Interviewer: A phenylalanine stands out on a loop of our target, the copper chaperone CopZ, whose sequence is: MTTKRAILQLDGLTCPSCMTKIESALAHQPGVEKVKVLFNASKAKADFDDSQVSAEELGQVVDKLGYEVKKIKVKDQVAAK

The starting design is a 64-residue minibinder: DEDDDEDDAREEIIAAMEQALNKAVIDYKENGGPKEKVEALIAKFAANPEMAAAVKNFEKWIEQ

Modelled complex:
Amino acid sequence: MTTKRAILQLDGLTCPSCMTKIESALAHQPGVEKVKVLFNASKAKADFDDSQVSAEELGQVVDKLGYEVKKIKVKDQVAAK
Amino acid sequence: DEDDDEDDAREEIIAAMEQALNKAVIDYKENGGPKEKVEALIAKFAANPEMAAAVKNFEKWIEQ
């Protein structure tokens, strides 16, 4: 089990309901934990298990909601505490 | 990569405040929640200049 952090740089985050839609959609993905949507920075951050889902799939989830994903950054997480 | 962790922590704090306001706005608009809670959060966050831009965006959405 390997937990990573996906940082999705978004475009079009201009309304409060956008934050809720993205957070919920990412949280419902298998293997996703700790979803944070940063409205001011226009980012979505999610901890995910890369054996269950990929950062590209998370980006596709957001893209299918109608929000353009400008950049996807993946960071390795130190093993959970 | 280099400064992302520190910015991440500050952005997370800001995001938590934005999420609270967002939930209150949606509750008001969709569930008949108290507008006074939305207004109180807006006033609290507007006093913080770092939050002013986010508050302005929420205010625009509320006026719809």
């Amino acid at each position: 089990m390997t937990t990573k952090r996906a940082i999705l740089q978004l475009d079009g985050l201009t309304c409060p309901s956008c934050m809720t839609k993205i957070e919920s959609a990412l949280a419902h993905q298998p293997g996703v934990e700790k979803v944070k949507v940063l409205f001011n920075a226009s980012k979505a951050k999610a901890d995910f298990d890369d054996s269950q889902v990929s950062a590209e799939e998370l980006g596709q989830v957001v893209d299918k909601l109608g929000y353009e994903v400008k950049k996807i950054k993946v960071k390795d997480q130190v093993a959970a505490k | 990569d280099e400064d992302d962790d520190e910015d991440d922590a500050r952005e997370e704090i800001i995001a938590a405040m934005e999420q609270a306001l967002n939930k209150a706005v949606i509750d008001y608009k969709e569930n008949g929640g108290p507008k006074e809670k939305v207004e109180a959060l807006i006033a609290k966050f507007a006093a913080n200049p770092e939050m002013a831009a986010a508050v302005k965006n929420f205010e625009k959405w509320i006026e719809q």

What kind of evidence are we discussing?

Designer: All the structures and binding outcomes here are computed, and none is measured.

Interviewer: True or false: mutating binder Asn22 to Ala and Trp61 to Tyr changes binding very little.

Designer: False; predicted binding improves, and this becomes the working design. The starting binder has no reliable placement, whereas now Ala22 rests on target Pro16, and Tyr61 on target Cys15 and Pro16. Either mutation could be responsible.

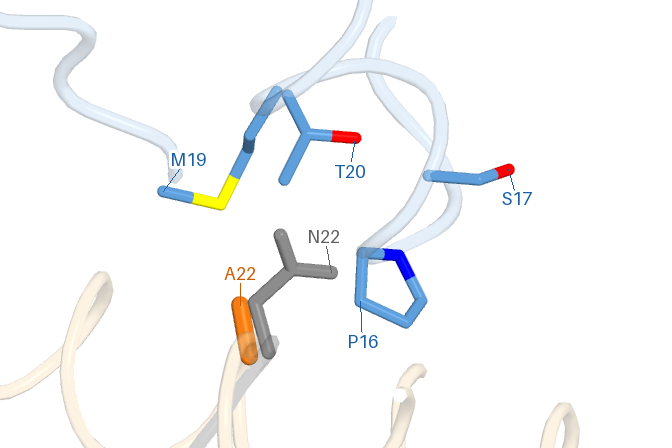
Asn22 to Ala, with the old side chain gray, the new one orange, and target Pro16, Ser17, Met19 and Thr20 blue. The close-ups each come from a single predicted structure, whose polar contacts are dashed; the description keeps to bonds found in a majority of the models.

Interviewer: Would Gln19 to Lys, Ala53 to Gly and Asn57 to Lys make a stronger or weaker candidate?

Designer: Stronger, the predictions say, so all are kept. Lys19 forms a salt bridge with target Glu23, which glutamine only grazed. Lys57 stays against target Phe39 and adds a hydrogen bond to the Asn40 backbone, while Gly53 hardly reaches the target. The lysines plausibly help, though neither is isolated.

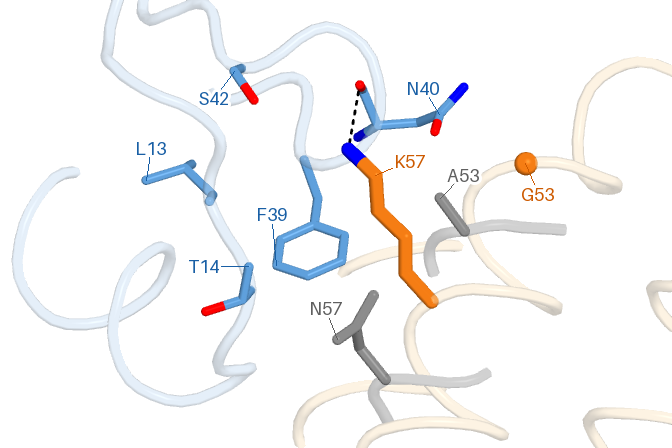
Asn57 to Lys and Ala53 to Gly, with target Phe39, Asn40 and Ser42.

Interviewer: I'm worried Asp8 to Glu, Leu21 to Ile and Val38 to Ala might wreck binding. Should I be?

Designer: No, predicted binding holds about level, and the working design stays. Glu8 keeps the bridge to target Arg5 and trades Lys36 for Lys34, but approaches the target's like-charged Asp47. The other mutated residues make no lasting contact.

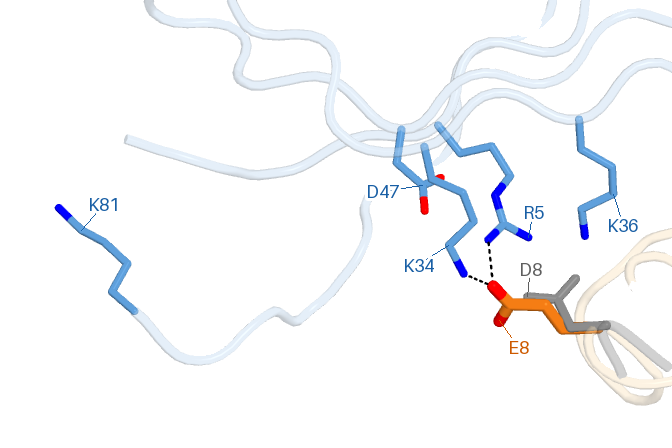
Asp8 to Glu, with target Arg5, Lys34, Lys36 and Asp47.

Interviewer: Is Asp5 to Glu an upgrade?

Designer: More of a predicted sidegrade, so it isn't kept. Salt bridges to target Arg5 and Lys75 disappear, which suggests they contribute little at this stage.

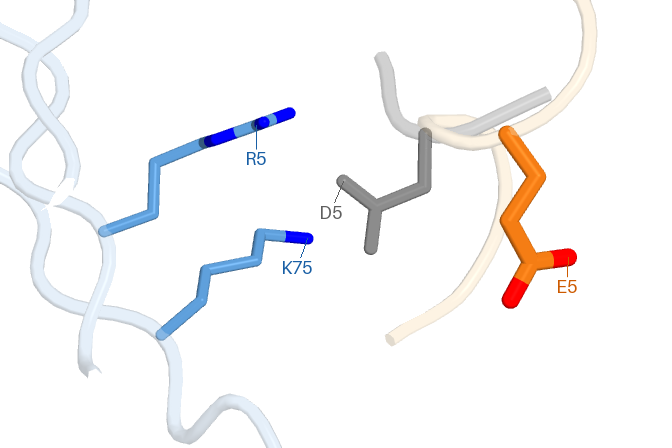
Asp5 to Glu, with target Arg5 and Lys75.

Interviewer: True or false: Asp3 to Pro, Asp8 to Glu, Glu12 to Tyr and Phe58 to Tyr make little difference.

Designer: False; modelled binding deteriorates, and the variant is dropped. Position 8 loses its bridge to target Lys36, and position 12 its bridge to target Lys34. Tyr58 keeps the same partners and Pro3 has none, so lost charge pairing may be the cost.

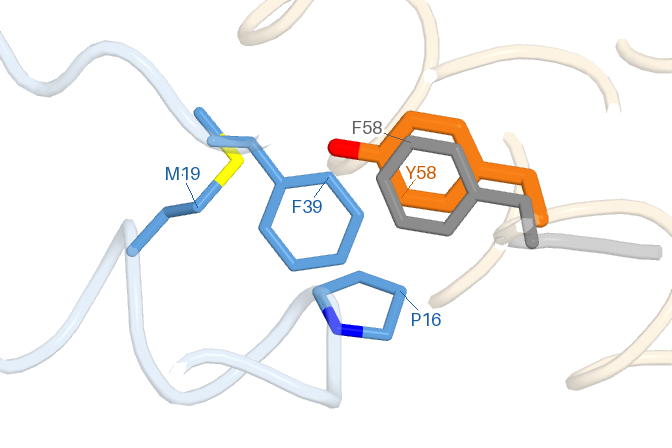
Phe58 to Tyr, with target Pro16, Met19 and Phe39.

Interviewer: Stronger or weaker with Glu12 to Asp, Ile13 to Arg, Ala20 to Glu and Lys23 to Leu?

Designer: Stronger, by prediction, and all carry forward. The shorter Asp12 pairs with target Arg5 and Lys45 instead of Lys34. Binder Asp8 gains bridges to target Lys45 and Lys75, plus a backbone hydrogen bond with Lys45. Leu23 brushes target Thr20, while Arg13 and Glu20 stay clear. The acids seem better aligned with the target's basic strands.

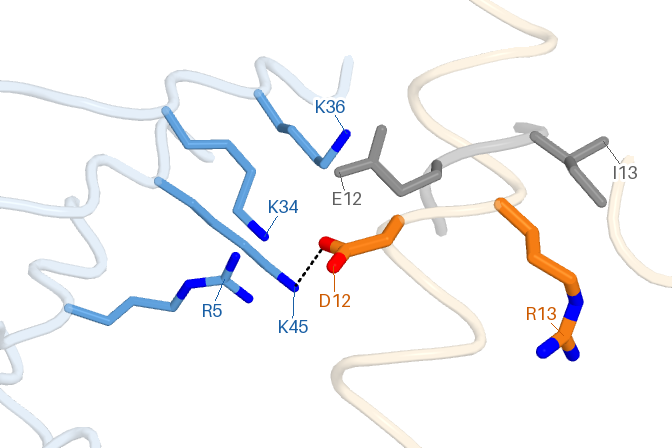
Glu12 to Asp and Ile13 to Arg, with target Arg5, Lys34, Lys36 and Lys45.

Interviewer: Should I worry about Asp8 to Glu on its own now?

Designer: Yes, binding is predicted to worsen, so Asp8 stays. Glutamate reaches target Arg5 and Lys34 but gives up Lys45 and Lys75, and neighbouring binder acids change partners. Its extra carbon, tolerated in an earlier combination, apparently fits this rearranged network poorly.

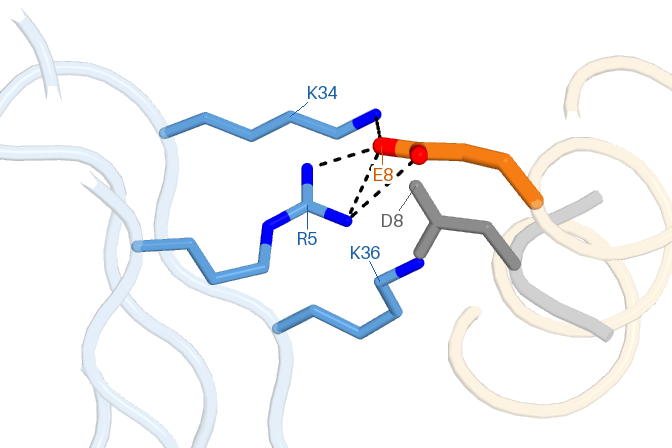
Asp8 to Glu, with the old binder overlaid on the new pose beside target Arg5, Lys34 and Lys36.

Interviewer: Is Asp8 to Tyr with Val25 to Phe an upgrade?

Designer: No, a predicted downgrade, and it is set aside. Tyr8 lies against target Arg5 and Lys36 but has no charge for salt bridges, the likelier problem. Phe25 touches target Pro16, as valine did.

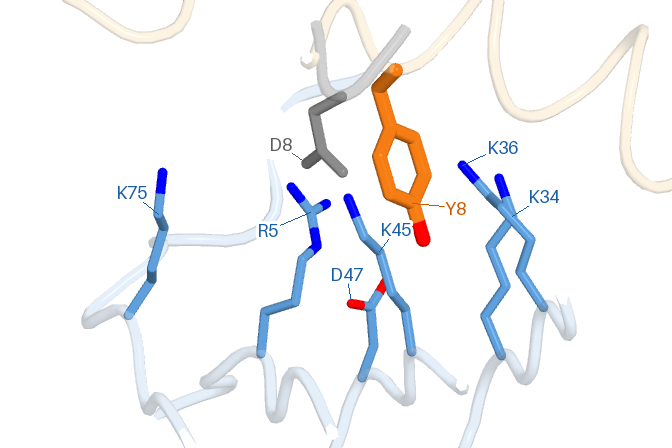
Asp8 to Tyr, with target Arg5, Lys36, Lys45 and Lys75.

Interviewer: True or false: Asp12 to Val, Ile26 to Ala, Ala54 to Asn and Lys57 to Met hardly affect binding.

Designer: False; predicted binding falls sharply, and none is kept. Val12 cannot bridge to target Arg5 and Lys45, and Ala26 no longer reaches target Pro16 and Ser17. Met57 still meets target Phe39 but lacks the amino group that bonded to the target's backbone. Asn54 only skims the surface. Several losses probably add up.

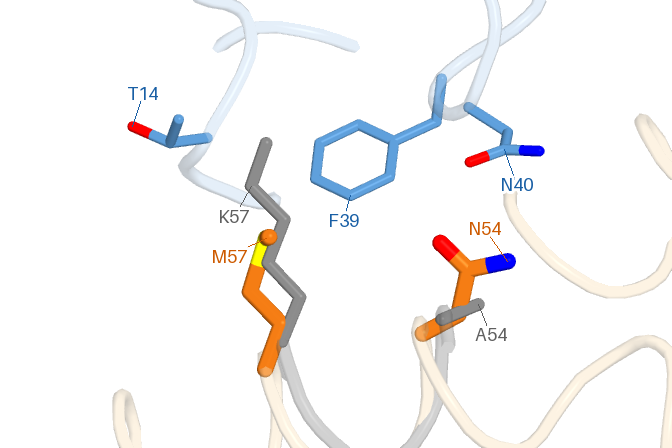
Lys57 to Met and Ala54 to Asn, with the old binder overlaid on the new pose beside target Thr14, Phe39 and Asn40.

Interviewer: Would Asp8 to Trp, Glu11 to Val, Ala15 to Trp and Phe58 to Tyr be stronger or weaker?

Designer: Weaker, as modelled, so the working design stands. Trp15 gains contact with target Glu23, Lys36 and Val37, and Tyr58 keeps its partners, but binder positions 8 and 11 forfeit their salt bridges. Added bulk seems a poor substitute for charge.

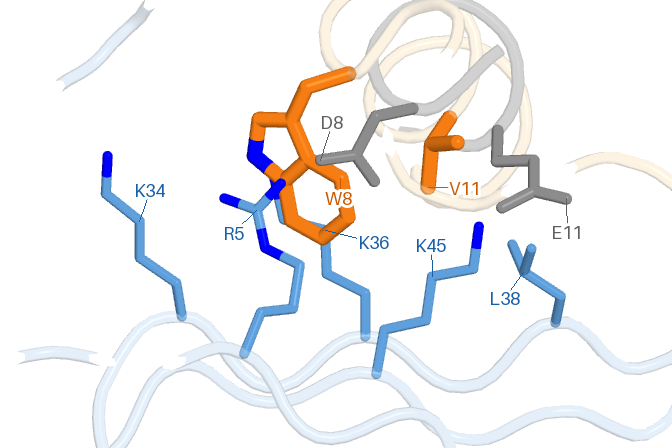
Asp8 to Trp and Glu11 to Val, with the old binder overlaid on the new pose beside target Arg5, Lys36, Leu38 and Lys45.

Interviewer: Might Asp7 to Glu wreck binding?

Designer: No, it is expected to enhance it, and Glu7 is kept. Neither acid holds a steady target contact. Binder Asp4 gains a bridge to target Lys75, so the benefit may be indirect.

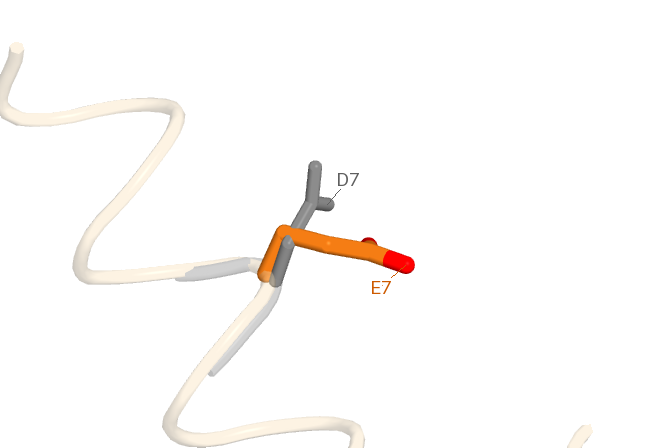
Asp7 to Glu, with no target residue near enough to draw.

Interviewer: Are Glu2 to Pro, Leu21 to Ile and Ala52 to Val an upgrade?

Designer: Yes, a predicted upgrade, and they join the working design. None of these positions engages the target before or after, so contacts don't explain it.

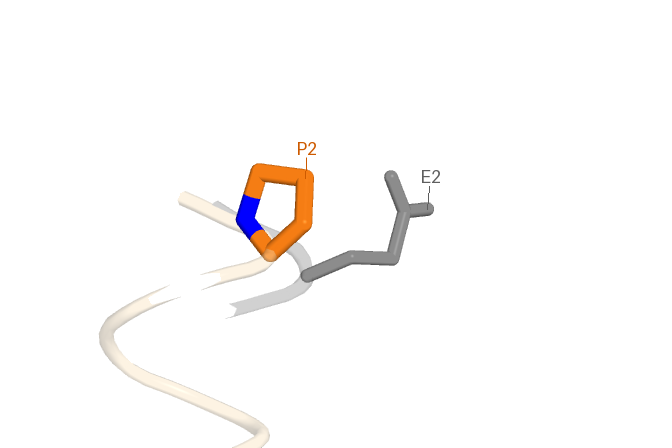
Glu2 to Pro, with no target residue within drawing range.

Interviewer: True or false: in this working design, Asp8 to Glu changes little.

Designer: False; computed binding deteriorates, and aspartate remains. Glu8 retains only target Lys75, losing Arg5 and Lys45. With charge unchanged, side-chain length looks decisive.

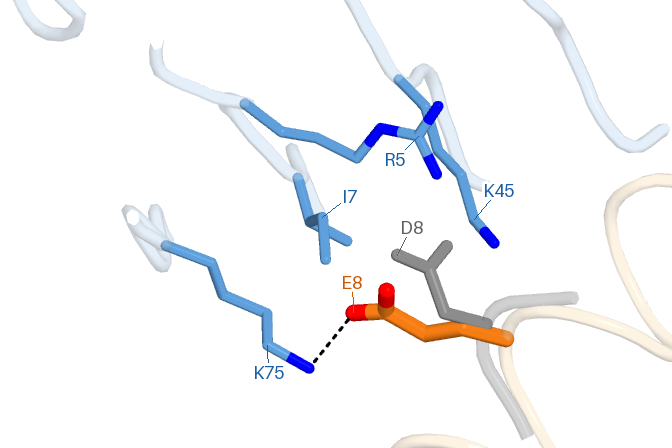
Asp8 to Glu, with target Arg5, Ile7, Lys45 and Lys75.

Interviewer: Do Asp4 to Phe, Val25 to Leu and Lys57 to Arg give a stronger or weaker candidate?

Designer: Much weaker in the predictions, so they are discarded. Phe4 loses the bridges to target Lys73 and Lys75. Yet Leu25 still touches target Pro16, and Arg57 adds a hydrogen bond to the target's Asn40 backbone. The missing acid is a suspect, but contacts hardly account for so large a drop.

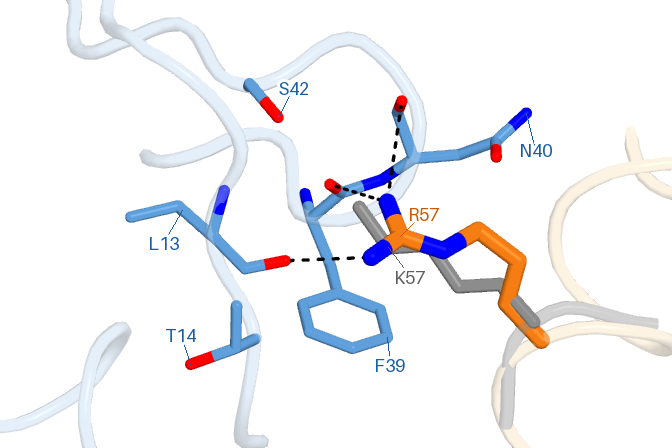
Lys57 to Arg, with target Leu13, Phe39 and Asn40.

Interviewer: Should Glu18 to Tyr, Lys57 to Tyr and Phe58 to Arg worry me?

Designer: Yes, binding is predicted to worsen greatly, and the variant is rejected. The binder can no longer be placed reliably. Glu18 and Lys57 had hydrogen-bonded to the backbone around target Phe39, while Phe58 covered target Pro16 and Phe39. Replacing them together probably dismantles the hold on that loop.

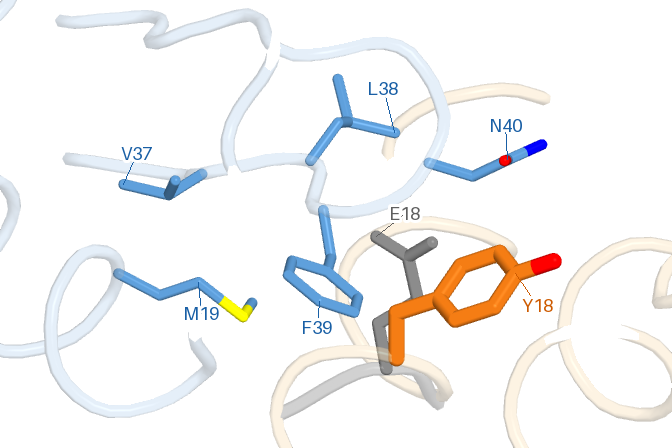
Glu18 to Tyr, with the variant overlaid on the earlier pose beside target Leu38, Phe39 and Asn40.

Interviewer: Is combining Asp4 to Leu, Glu11 to Asp, Ile14 to Leu and Ala54 to Ser an upgrade?

Designer: No, a modelled downgrade, and nothing carries over. Leu4 touches target Lys75 without pairing charges, and the shorter Asp11 loses its bridge to target Lys45. Leu14 eases away from target Leu38, while Ser54 stays marginal. Reduced charge pairing is again plausible.

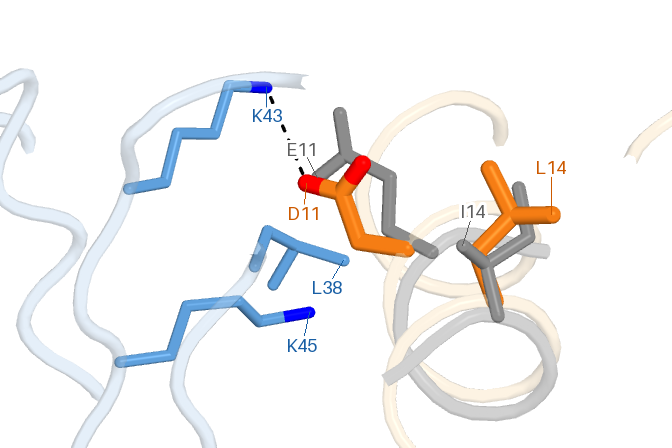
Glu11 to Asp and Ile14 to Leu, with target Leu38, Lys43 and Lys45.

Interviewer: True or false: Ile14 to Val, Lys19 to Tyr and Ala22 to Leu leave binding much the same.

Designer: False; predicted binding improves, and all are adopted. Leu22 spans target Pro16 and Phe39, where alanine met Met19. Tyr19 exchanges the bridge to target Glu23 for contact with Thr20 and Val37, and Val14 lets go of target Leu38. Fuller packing on this largely nonpolar patch may outweigh those losses.

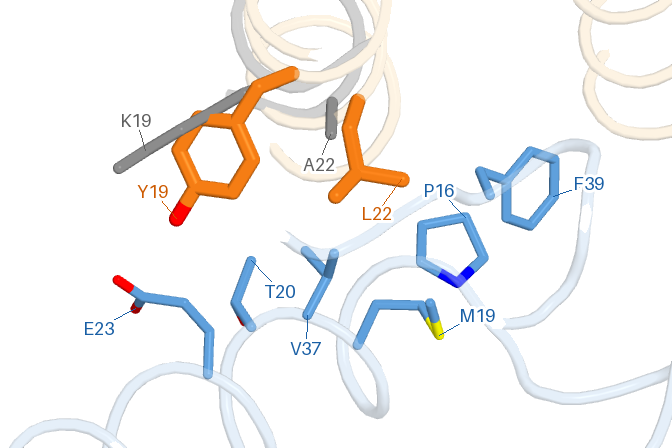
Ala22 to Leu and Lys19 to Tyr, with target Pro16, Thr20, Val37 and Phe39.

Interviewer: Would Glu18 to Leu with Tyr61 to Leu be stronger or weaker?

Designer: Far weaker, by prediction, so neither stays. No dependable pose remains. Leucine's side chain cannot reproduce Glu18's hydrogen bonds to the backbone of target Phe39 and Asn40, though removing Tyr61's ring from target Pro16 may also matter.

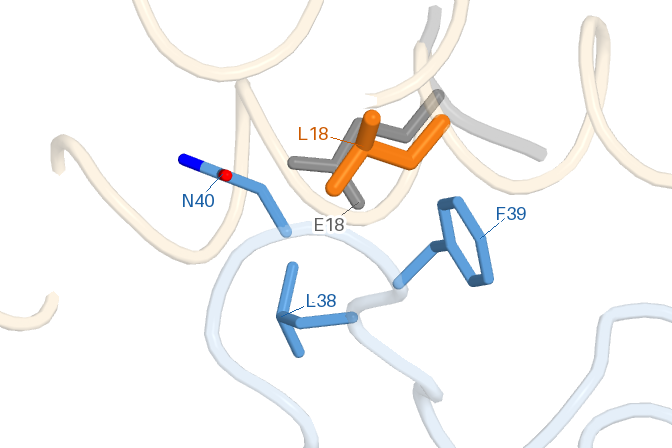
Glu18 to Leu, with the variant overlaid on the earlier pose beside target Leu38, Phe39 and Asn40.

Interviewer: Which design comes out best overall?

Designer: The one that adds Val14, Tyr19 and Leu22, predicted to bind far better than the start and with a confidently modelled interface: DPDDDEEDAREDRVAAMEYEILLAVIDYKENGGPKEKVEALIAKFAANPEMVGAVKKFEKYIEQ

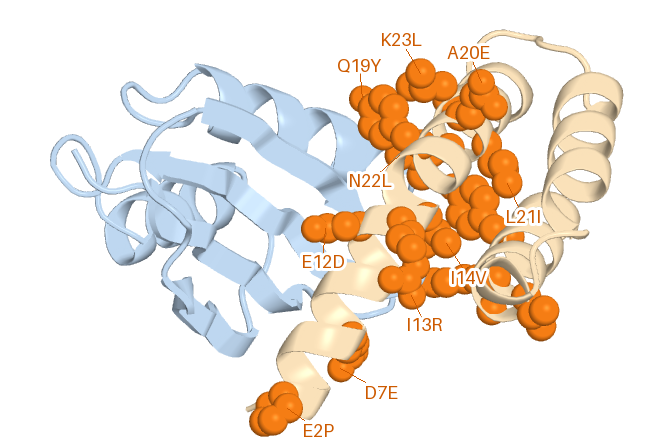
The final complex, with the target pale blue, the binder pale orange and side chains that differ from the start as orange spheres.

Interviewer: So what does CopZ want from a binder?

Designer: The predictions favor acids along the binder's first helix, at positions 4, 5, 7, 8, 11 and 12, facing target Arg5 and the surrounding lysines. The clearest preference is for the short aspartate at position 8.

They also favor nonpolar or aromatic side chains over target Pro16, Thr20 and Phe39, supplied by binder Tyr19, Leu22, Val25, Ile26, Phe58 and Tyr61. Beside these, binder Glu18 and Lys57 provide hydrogen bonds to the backbone of the target's Phe39 loop.

They disfavor lengthening Asp8, swapping the interface acids for hydrophobic residues, and stripping that loop of its polar partners, although those last two lessons rest on combined mutations.